Fitting a nanobody to a DUF1330 protein

How does a binder grip a surface where charged and oily side chains sit side by side? Covering hydrocarbon is usually favorable, but covering a charge strips away its water at a cost. This DUF1330 domain-containing protein from Mycobacteriaceae poses that problem at a mostly helical site, where glutamates and arginines mingle with leucine, alanine and proline.

The target sequence is: MSSSLGPTAEQFGALAARPADAPVVMVNLLKFKTPGGLESYRRYGLEVAPHLERVGATVRYAGTAPAYVIGDGERPWWDAILIVEYPTPQAFIDMVSTPEYAKVHEHRAAGLDRGDLIATSAWSLADS

The starting nanobody (VHH) is: QLQLVESGGGLVQAGGSLRLSCTASGSTYAMGWFRQGPGKEREFVAVIIVSRGSTYYVDSVKGRFTISRDNAKNTLYLQMNSLKSEDTAVYYCAALSAENPTKSYWGKGTRVTVSS

Predicted structure:
Amino acid sequence: MSSSLGPTAEQFGALAARPADAPVVMVNLLKFKTPGGLESYRRYGLEVAPHLERVGATVRYAGTAPAYVIGDGERPWWDAILIVEYPTPQAFIDMVSTPEYAKVHEHRAAGLDRGDLIATSAWSLADS
Amino acid sequence: QLQLVESGGGLVQAGGSLRLSCTASGSTYAMGWFRQGPGKEREFVAVIIVSRGSTYYVDSVKGRFTISRDNAKNTLYLQMNSLKSEDTAVYYCAALSAENPTKSYWGKGTRVTVSS
């Protein structure tokens, strides 16, 4: 797996250092290879499902066809976004650390020209 | 809500054949079969990508199993030939819905038992 499609040791350590009891919401920004990348990513989507279920992860949103409403440039660089919630940082780490997942991940990697995975935490906008 | 209904499981002697079916109630863009043997984790068996009909298999079933789909009937098939005792499992149909892309859907499973 290329470094652009997988975490560096430093990135992995930073994820592991996040609050252990709090969910991590992963923003996946995806640019598919042409031709055939979307098909490979769809294969990954089916094959990863038991792994997501095993660690308690939930796909919260999937979107495509991005366009600027505010911003500069002609179009966003990515084709699709997936928002996936993991119950803890360790849940994500457990999932990606198995040989069984590594085989499935090959189909993710084979489908993408670029795939950014960005960890976020919930932001409360409500008054307390 | 996508519904998946499997059928075709049963008891068969080693070397025999079975055909599993799975009917989906709505549009899908990927469908596949998984299986769970006694005391084992659920494992991938085969997938078909609906748009191009591309198929993929786990190594242990290549040459023996064939996944196919009847688009008009929205029905997925798994033809299982040259069955081995190691193929004994509950087989699950799985799909990714075109209408609800954030969710994978699963059938209740159909049991296949291969006797020696």

Nothing is measured in a lab: both the structures and the effects of mutations are computed. Residues are numbered sequentially along each chain, without an antibody numbering scheme. Each step is compared with the reference, the best design so far.

Does p.Arg52Ser bring about stronger binding than the starting design has? Yes, stronger binding is predicted, and this becomes the reference. The binder's Arg52 packs against target Glu39 and forms a salt bridge, whereas serine makes a hydrogen bond to it. A short polar group may satisfy the glutamate without the cost of immobilizing a long side chain.

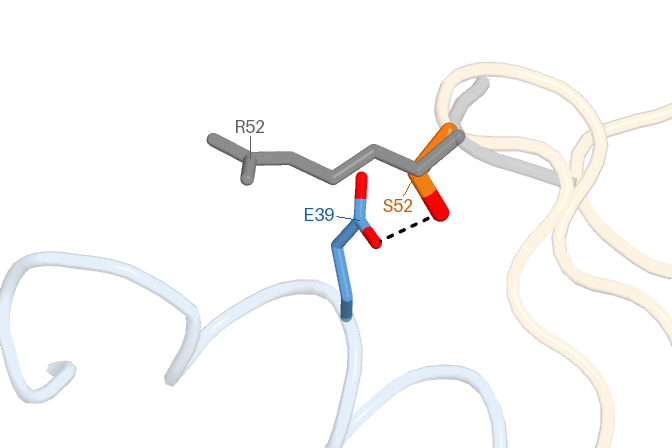
Here p.Arg52Ser appears beside target Glu39, with the old side chain gray, the new one orange and the target blue. Each close-up shows one of several predicted models, with close polar atoms joined by dashes; the text follows the consensus of the predictions, so the two can differ.

What's the likely effect of p.Thr102Ile? Likely a loss in predicted binding, so threonine stays. Thr102 rests on the target's strand residues Val59 and Tyr61. Isoleucine keeps Val59 but trades Tyr61 for Leu82, which suggests that the greasier side chain sits differently.

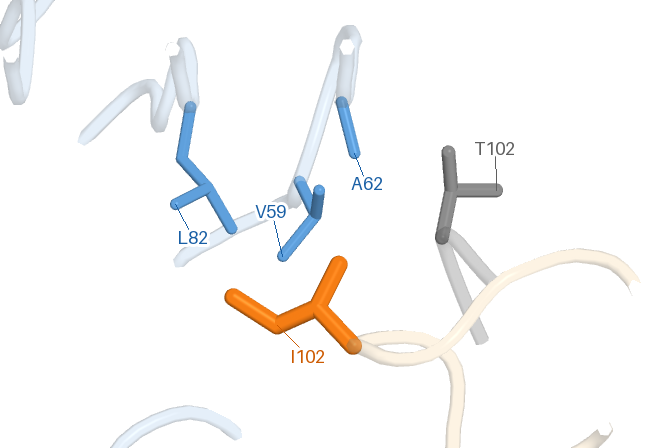
The view shows p.Thr102Ile near target Val59, Ala62 and Leu82, with the old binder laid onto the new pose.

If we make p.Thr102Ser, do we lose affinity? Yes, predicted affinity falls sharply. The binder can no longer be placed reliably. Serine keeps the hydroxyl but lacks threonine's methyl group, which probably helps it fit against target Val59 and Tyr61.

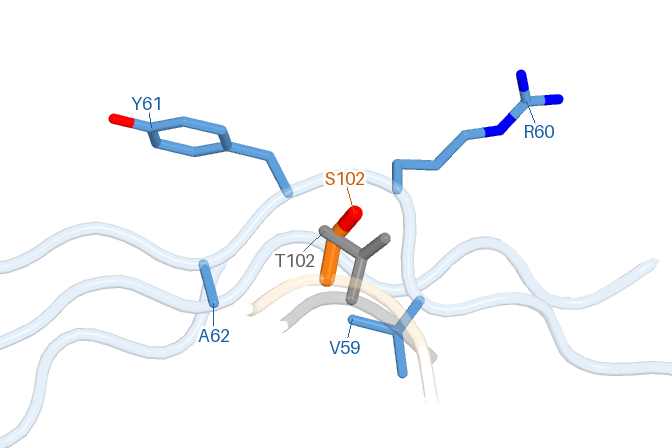
Target Val59, Arg60, Tyr61 and Ala62 are drawn with p.Thr102Ser.

So if I introduce p.Ile49Ala and p.Pro101Phe, does binding go down? Yes, predicted binding drops steeply. In the reference, Ile49 lies against target Glu39, Arg42 and Arg43, and Pro101 against target Ala62. The mutant has no dependable pose, and we cannot separate lost packing at one position from added bulk at the other.

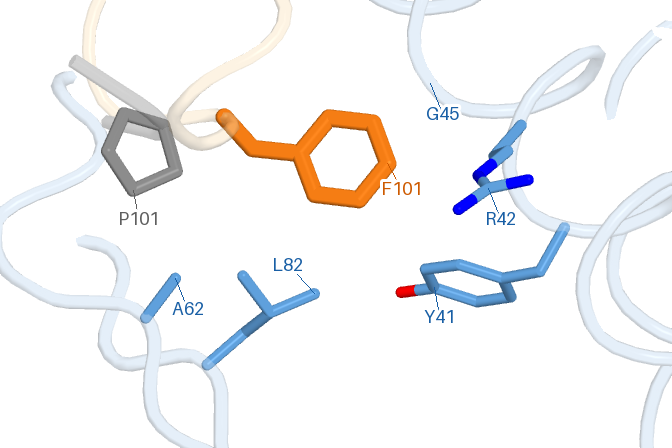
This close-up shows p.Pro101Phe with target Tyr41, Arg42, Gly45, Ala62 and Leu82.

Do p.Thr102Ile and p.Ser104Thr together strengthen binding? No; predicted binding roughly matches the reference, and neither is kept. Ile102 now touches target Ala62 as well as Val59 and Tyr61, while Thr104 settles against target Ala49, which serine only grazes. Since isoleucine alone does worse, Thr104 seems to compensate, perhaps through its extra methyl group.

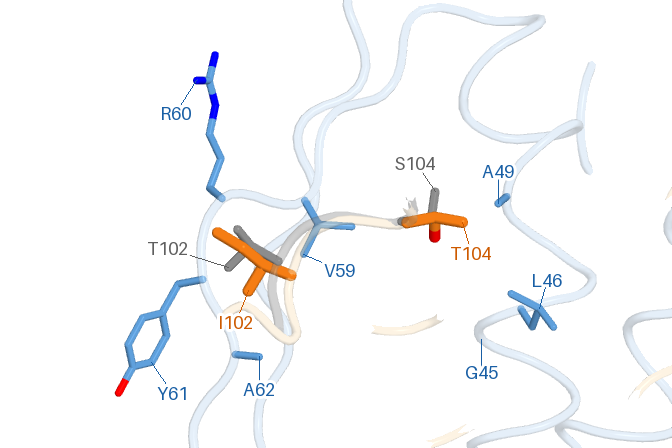
Both p.Thr102Ile and p.Ser104Thr appear with target residues including Ala49, Val59, Tyr61 and Ala62.

What's the likely effect of p.Ala95Trp? A loss in binding is expected. Alanine and tryptophan both just brush target Leu46, so the contacts do not explain the loss.

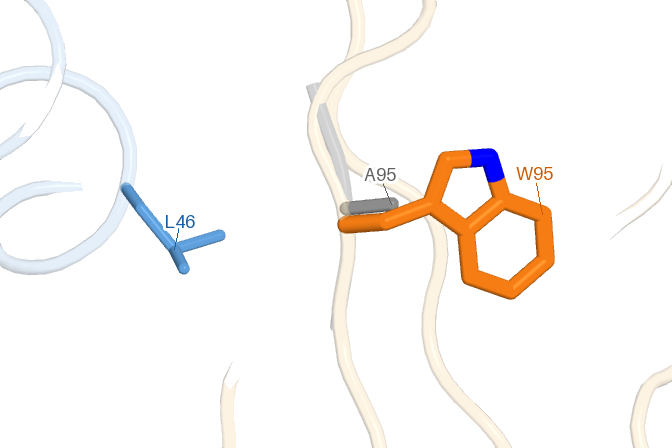
Target Leu46 is drawn with p.Ala95Trp.

If we make p.Ala30Leu, do we lose affinity? Yes, computed affinity falls a long way. Ala30 lightly touches target Arg42, and with leucine no convincing complex emerges. A light contact need not mean spare room: leucine may crowd the target or the binder's own loop.

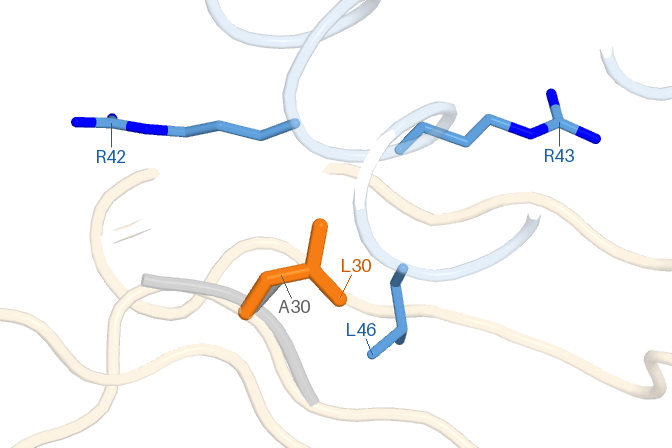
The p.Ala30Leu variant is laid onto the earlier pose beside target Arg42, Arg43 and Leu46.

So if I introduce p.Val47Tyr, does binding go down? Yes, modelled binding drops heavily. The binder's Val47 nestles against target Arg43 and Leu46, while tyrosine leaves the pose uncertain. Its ring is probably too large for a space that suits valine.

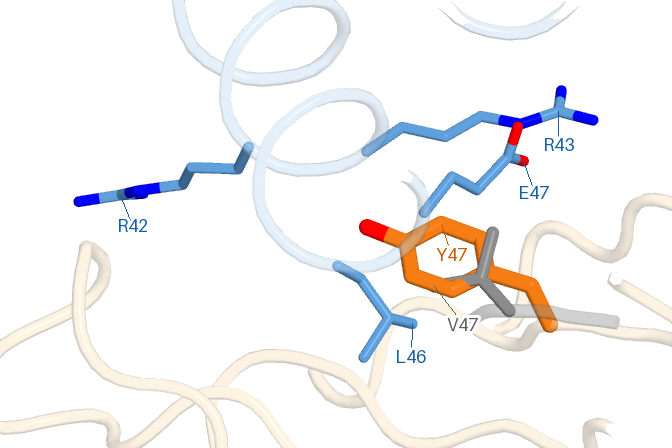
Here p.Val47Tyr is shown with target Arg42, Arg43, Leu46 and Glu47.

Does p.Gly32Met bring about stronger binding than the reference has? No, predicted binding weakens greatly. Gly32 skims target Leu46, and the methionine variant finds no clear placement. Having no side chain here may be what leaves room for that leucine.

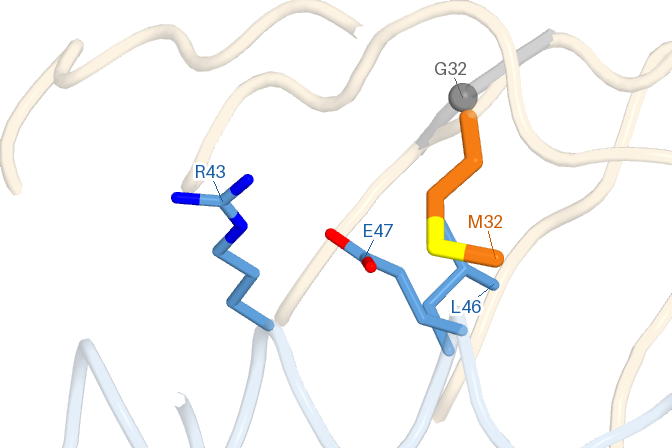
The p.Gly32Met variant is overlaid on the earlier pose with target Arg43, Leu46 and Glu47.

What's the likely effect of p.Gly32Thr? A large loss in predicted binding, again with no trustworthy pose. Even this shorter, polar side chain is poorly tolerated, suggesting that glycine provides either clearance for target Leu46 or a backbone shape the binder needs.

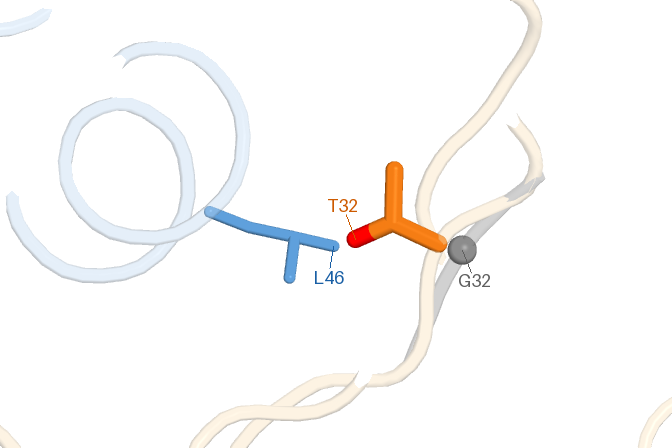
The p.Gly32Thr variant is laid onto the earlier pose next to target Leu46.

If we make p.Leu96Phe, do we lose affinity? Yes, expected affinity falls severely. The binder's Leu96 sits against target Arg42, Gly45 and Leu46, but the mutant's position is unresolved. A broad, rigid ring may not fit so near the helix.

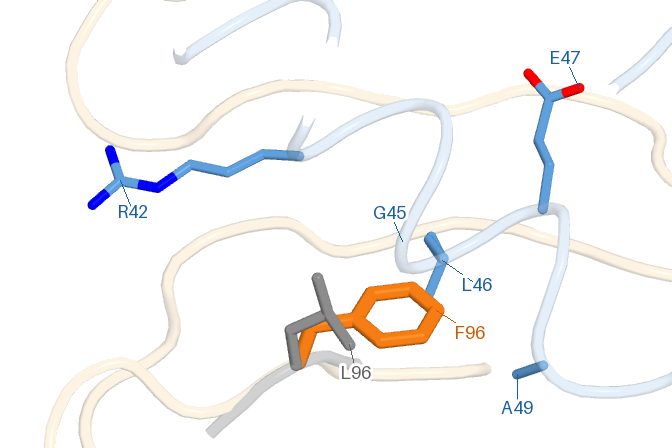
An overlay on the earlier pose shows p.Leu96Phe with target residues including Arg42, Gly45 and Leu46.

So if I introduce p.Ile49Pro, does binding go down? Yes, it is predicted to drop. Proline retains the contacts with target Glu39 and Arg43 but loses Arg42. Isoleucine probably reaches more of the hydrocarbon stems of these charged residues, and proline may also strain the backbone.

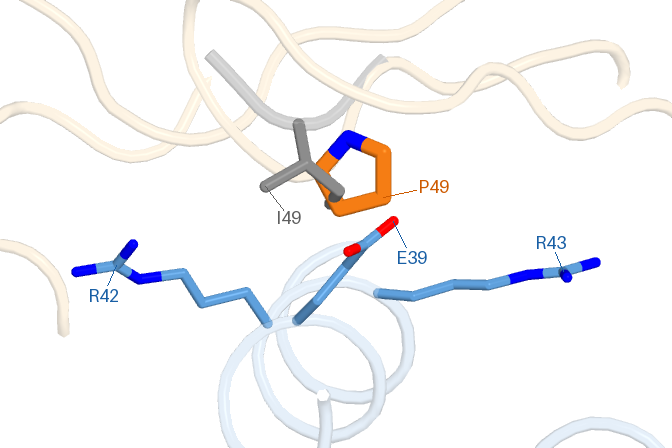
Target Glu39, Arg42 and Arg43 are drawn with p.Ile49Pro.

Do p.Ser51Thr and p.Ser52Phe bring about stronger binding? No, computed binding is far weaker. In the reference, Ser51 grazes target Arg42 and Ser52 hydrogen-bonds to target Glu39; the double mutant cannot be placed with confidence. Phenylalanine cannot make that bond, though either mutation could be responsible.

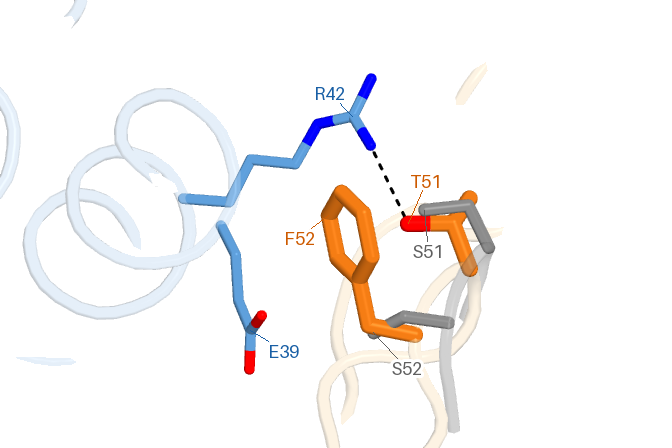
Both p.Ser51Thr and p.Ser52Phe appear with target Glu39 and Arg42.

What's the likely effect of p.Ser52Gly? Likely no real change in predicted binding, and serine stays. Glycine gives up the hydrogen bond to target Glu39 and makes no lasting contact. The earlier gain at this position may therefore owe more to removing arginine than to serine's bond.

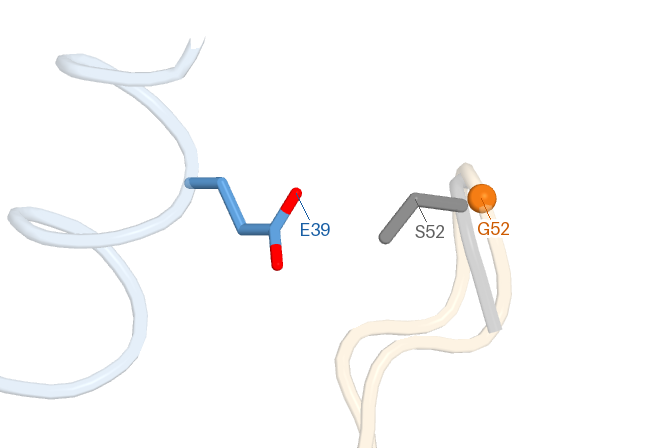
This view shows p.Ser52Gly with target Glu39.

If we make p.Tyr29Gln and p.Ser104Thr, do we lose affinity? No, we are predicted to gain it, and both enter the reference. Tyr29 leans on target Arg42, whereas glutamine hydrogen-bonds to it, and Thr104 again turns a glancing contact with target Ala49 into packing. Elsewhere, target Glu53 loses its salt bridge to the binder's own Arg42 but gains packing and a hydrogen bond from the binder's Trp106. Neither mutation can take sole credit.

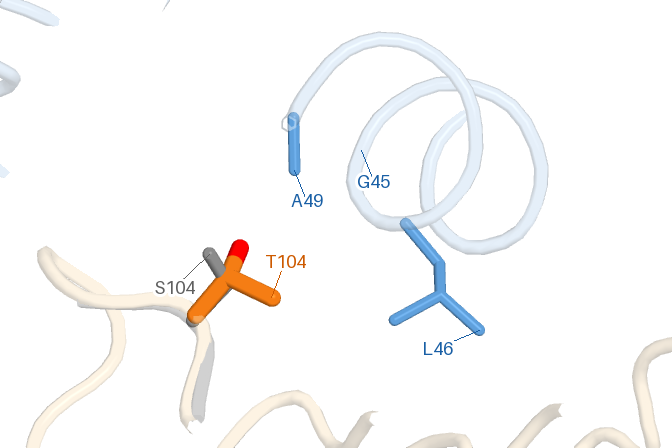
Here p.Ser104Thr is shown with target Gly45, Leu46 and Ala49.

So if I introduce p.Ile49Gln, does binding go down? Yes, predicted binding plunges. No reliable pose remains. Glutamine might seem a natural partner for target Glu39, Arg42 and Arg43, but isoleucine's branched, nonpolar shape apparently suits them better.

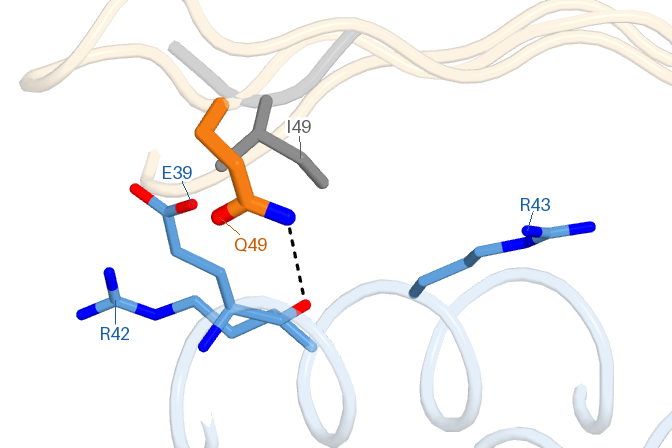
Target Glu39, Arg42 and Arg43 accompany p.Ile49Gln.

Does p.Leu96Asp bring about stronger binding than the reference has? Yes, stronger binding is predicted, and the mutation is kept. Leu96 lies against target Gly45 and Leu46. Aspartate still touches Leu46 and adds a hydrogen bond to its backbone, while the binder's Thr102 gains a contact with target Ala62. A compact group that engages the backbone may fit here better than leucine or the larger phenylalanine.

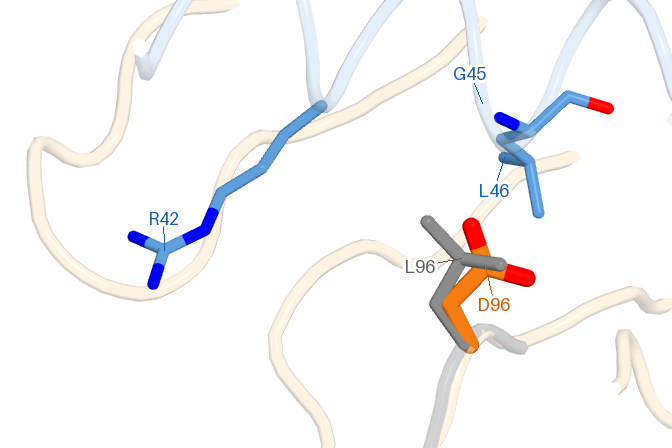
This close-up shows p.Leu96Asp with target Arg42, Gly45 and Leu46.

The best design carries p.Tyr29Gln, p.Arg52Ser, p.Leu96Asp and p.Ser104Thr. It is predicted to bind far better than the start, although confidence in its modelled interface is only moderate.

Its sequence is: QLQLVESGGGLVQAGGSLRLSCTASGSTQAMGWFRQGPGKEREFVAVIIVSSGSTYYVDSVKGRFTISRDNAKNTLYLQMNSLKSEDTAVYYCAADSAENPTKTYWGKGTRVTVSS

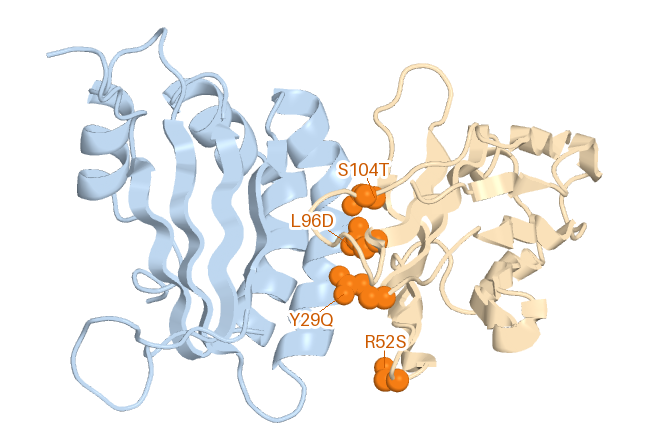
The whole final complex has the target in pale blue, the binder in pale orange and the side chains that differ from the start as orange spheres.

What, then, does this target want? The predictions favor a close fit around its Leu46, supplied by the binder's nonpolar Phe34 and Val47, a backbone hydrogen bond from Asp96, and glycine at position 32. Target Glu39, Arg42 and Arg43 are best met by nonpolar Ile49, with hydroxyls from Ser52, Ser54 and Tyr56 bonding to Glu39, though glycine serves about as well at 52. Thr102 covers the target's strand, while aromatic Phe44 and Trp106 rest on target Glu47 and Pro50, respectively. Gln29 and Thr104 are favored as a pair, and in the final model they simply pack against target Arg42 and Ala49.

The predictions argue against added bulk at binder positions 30, 32, 47, 95 and 96, and against replacing Ile49 or changing Thr102 alone. On this charged surface, they suggest judging a side chain by its size and fit before counting on a salt bridge.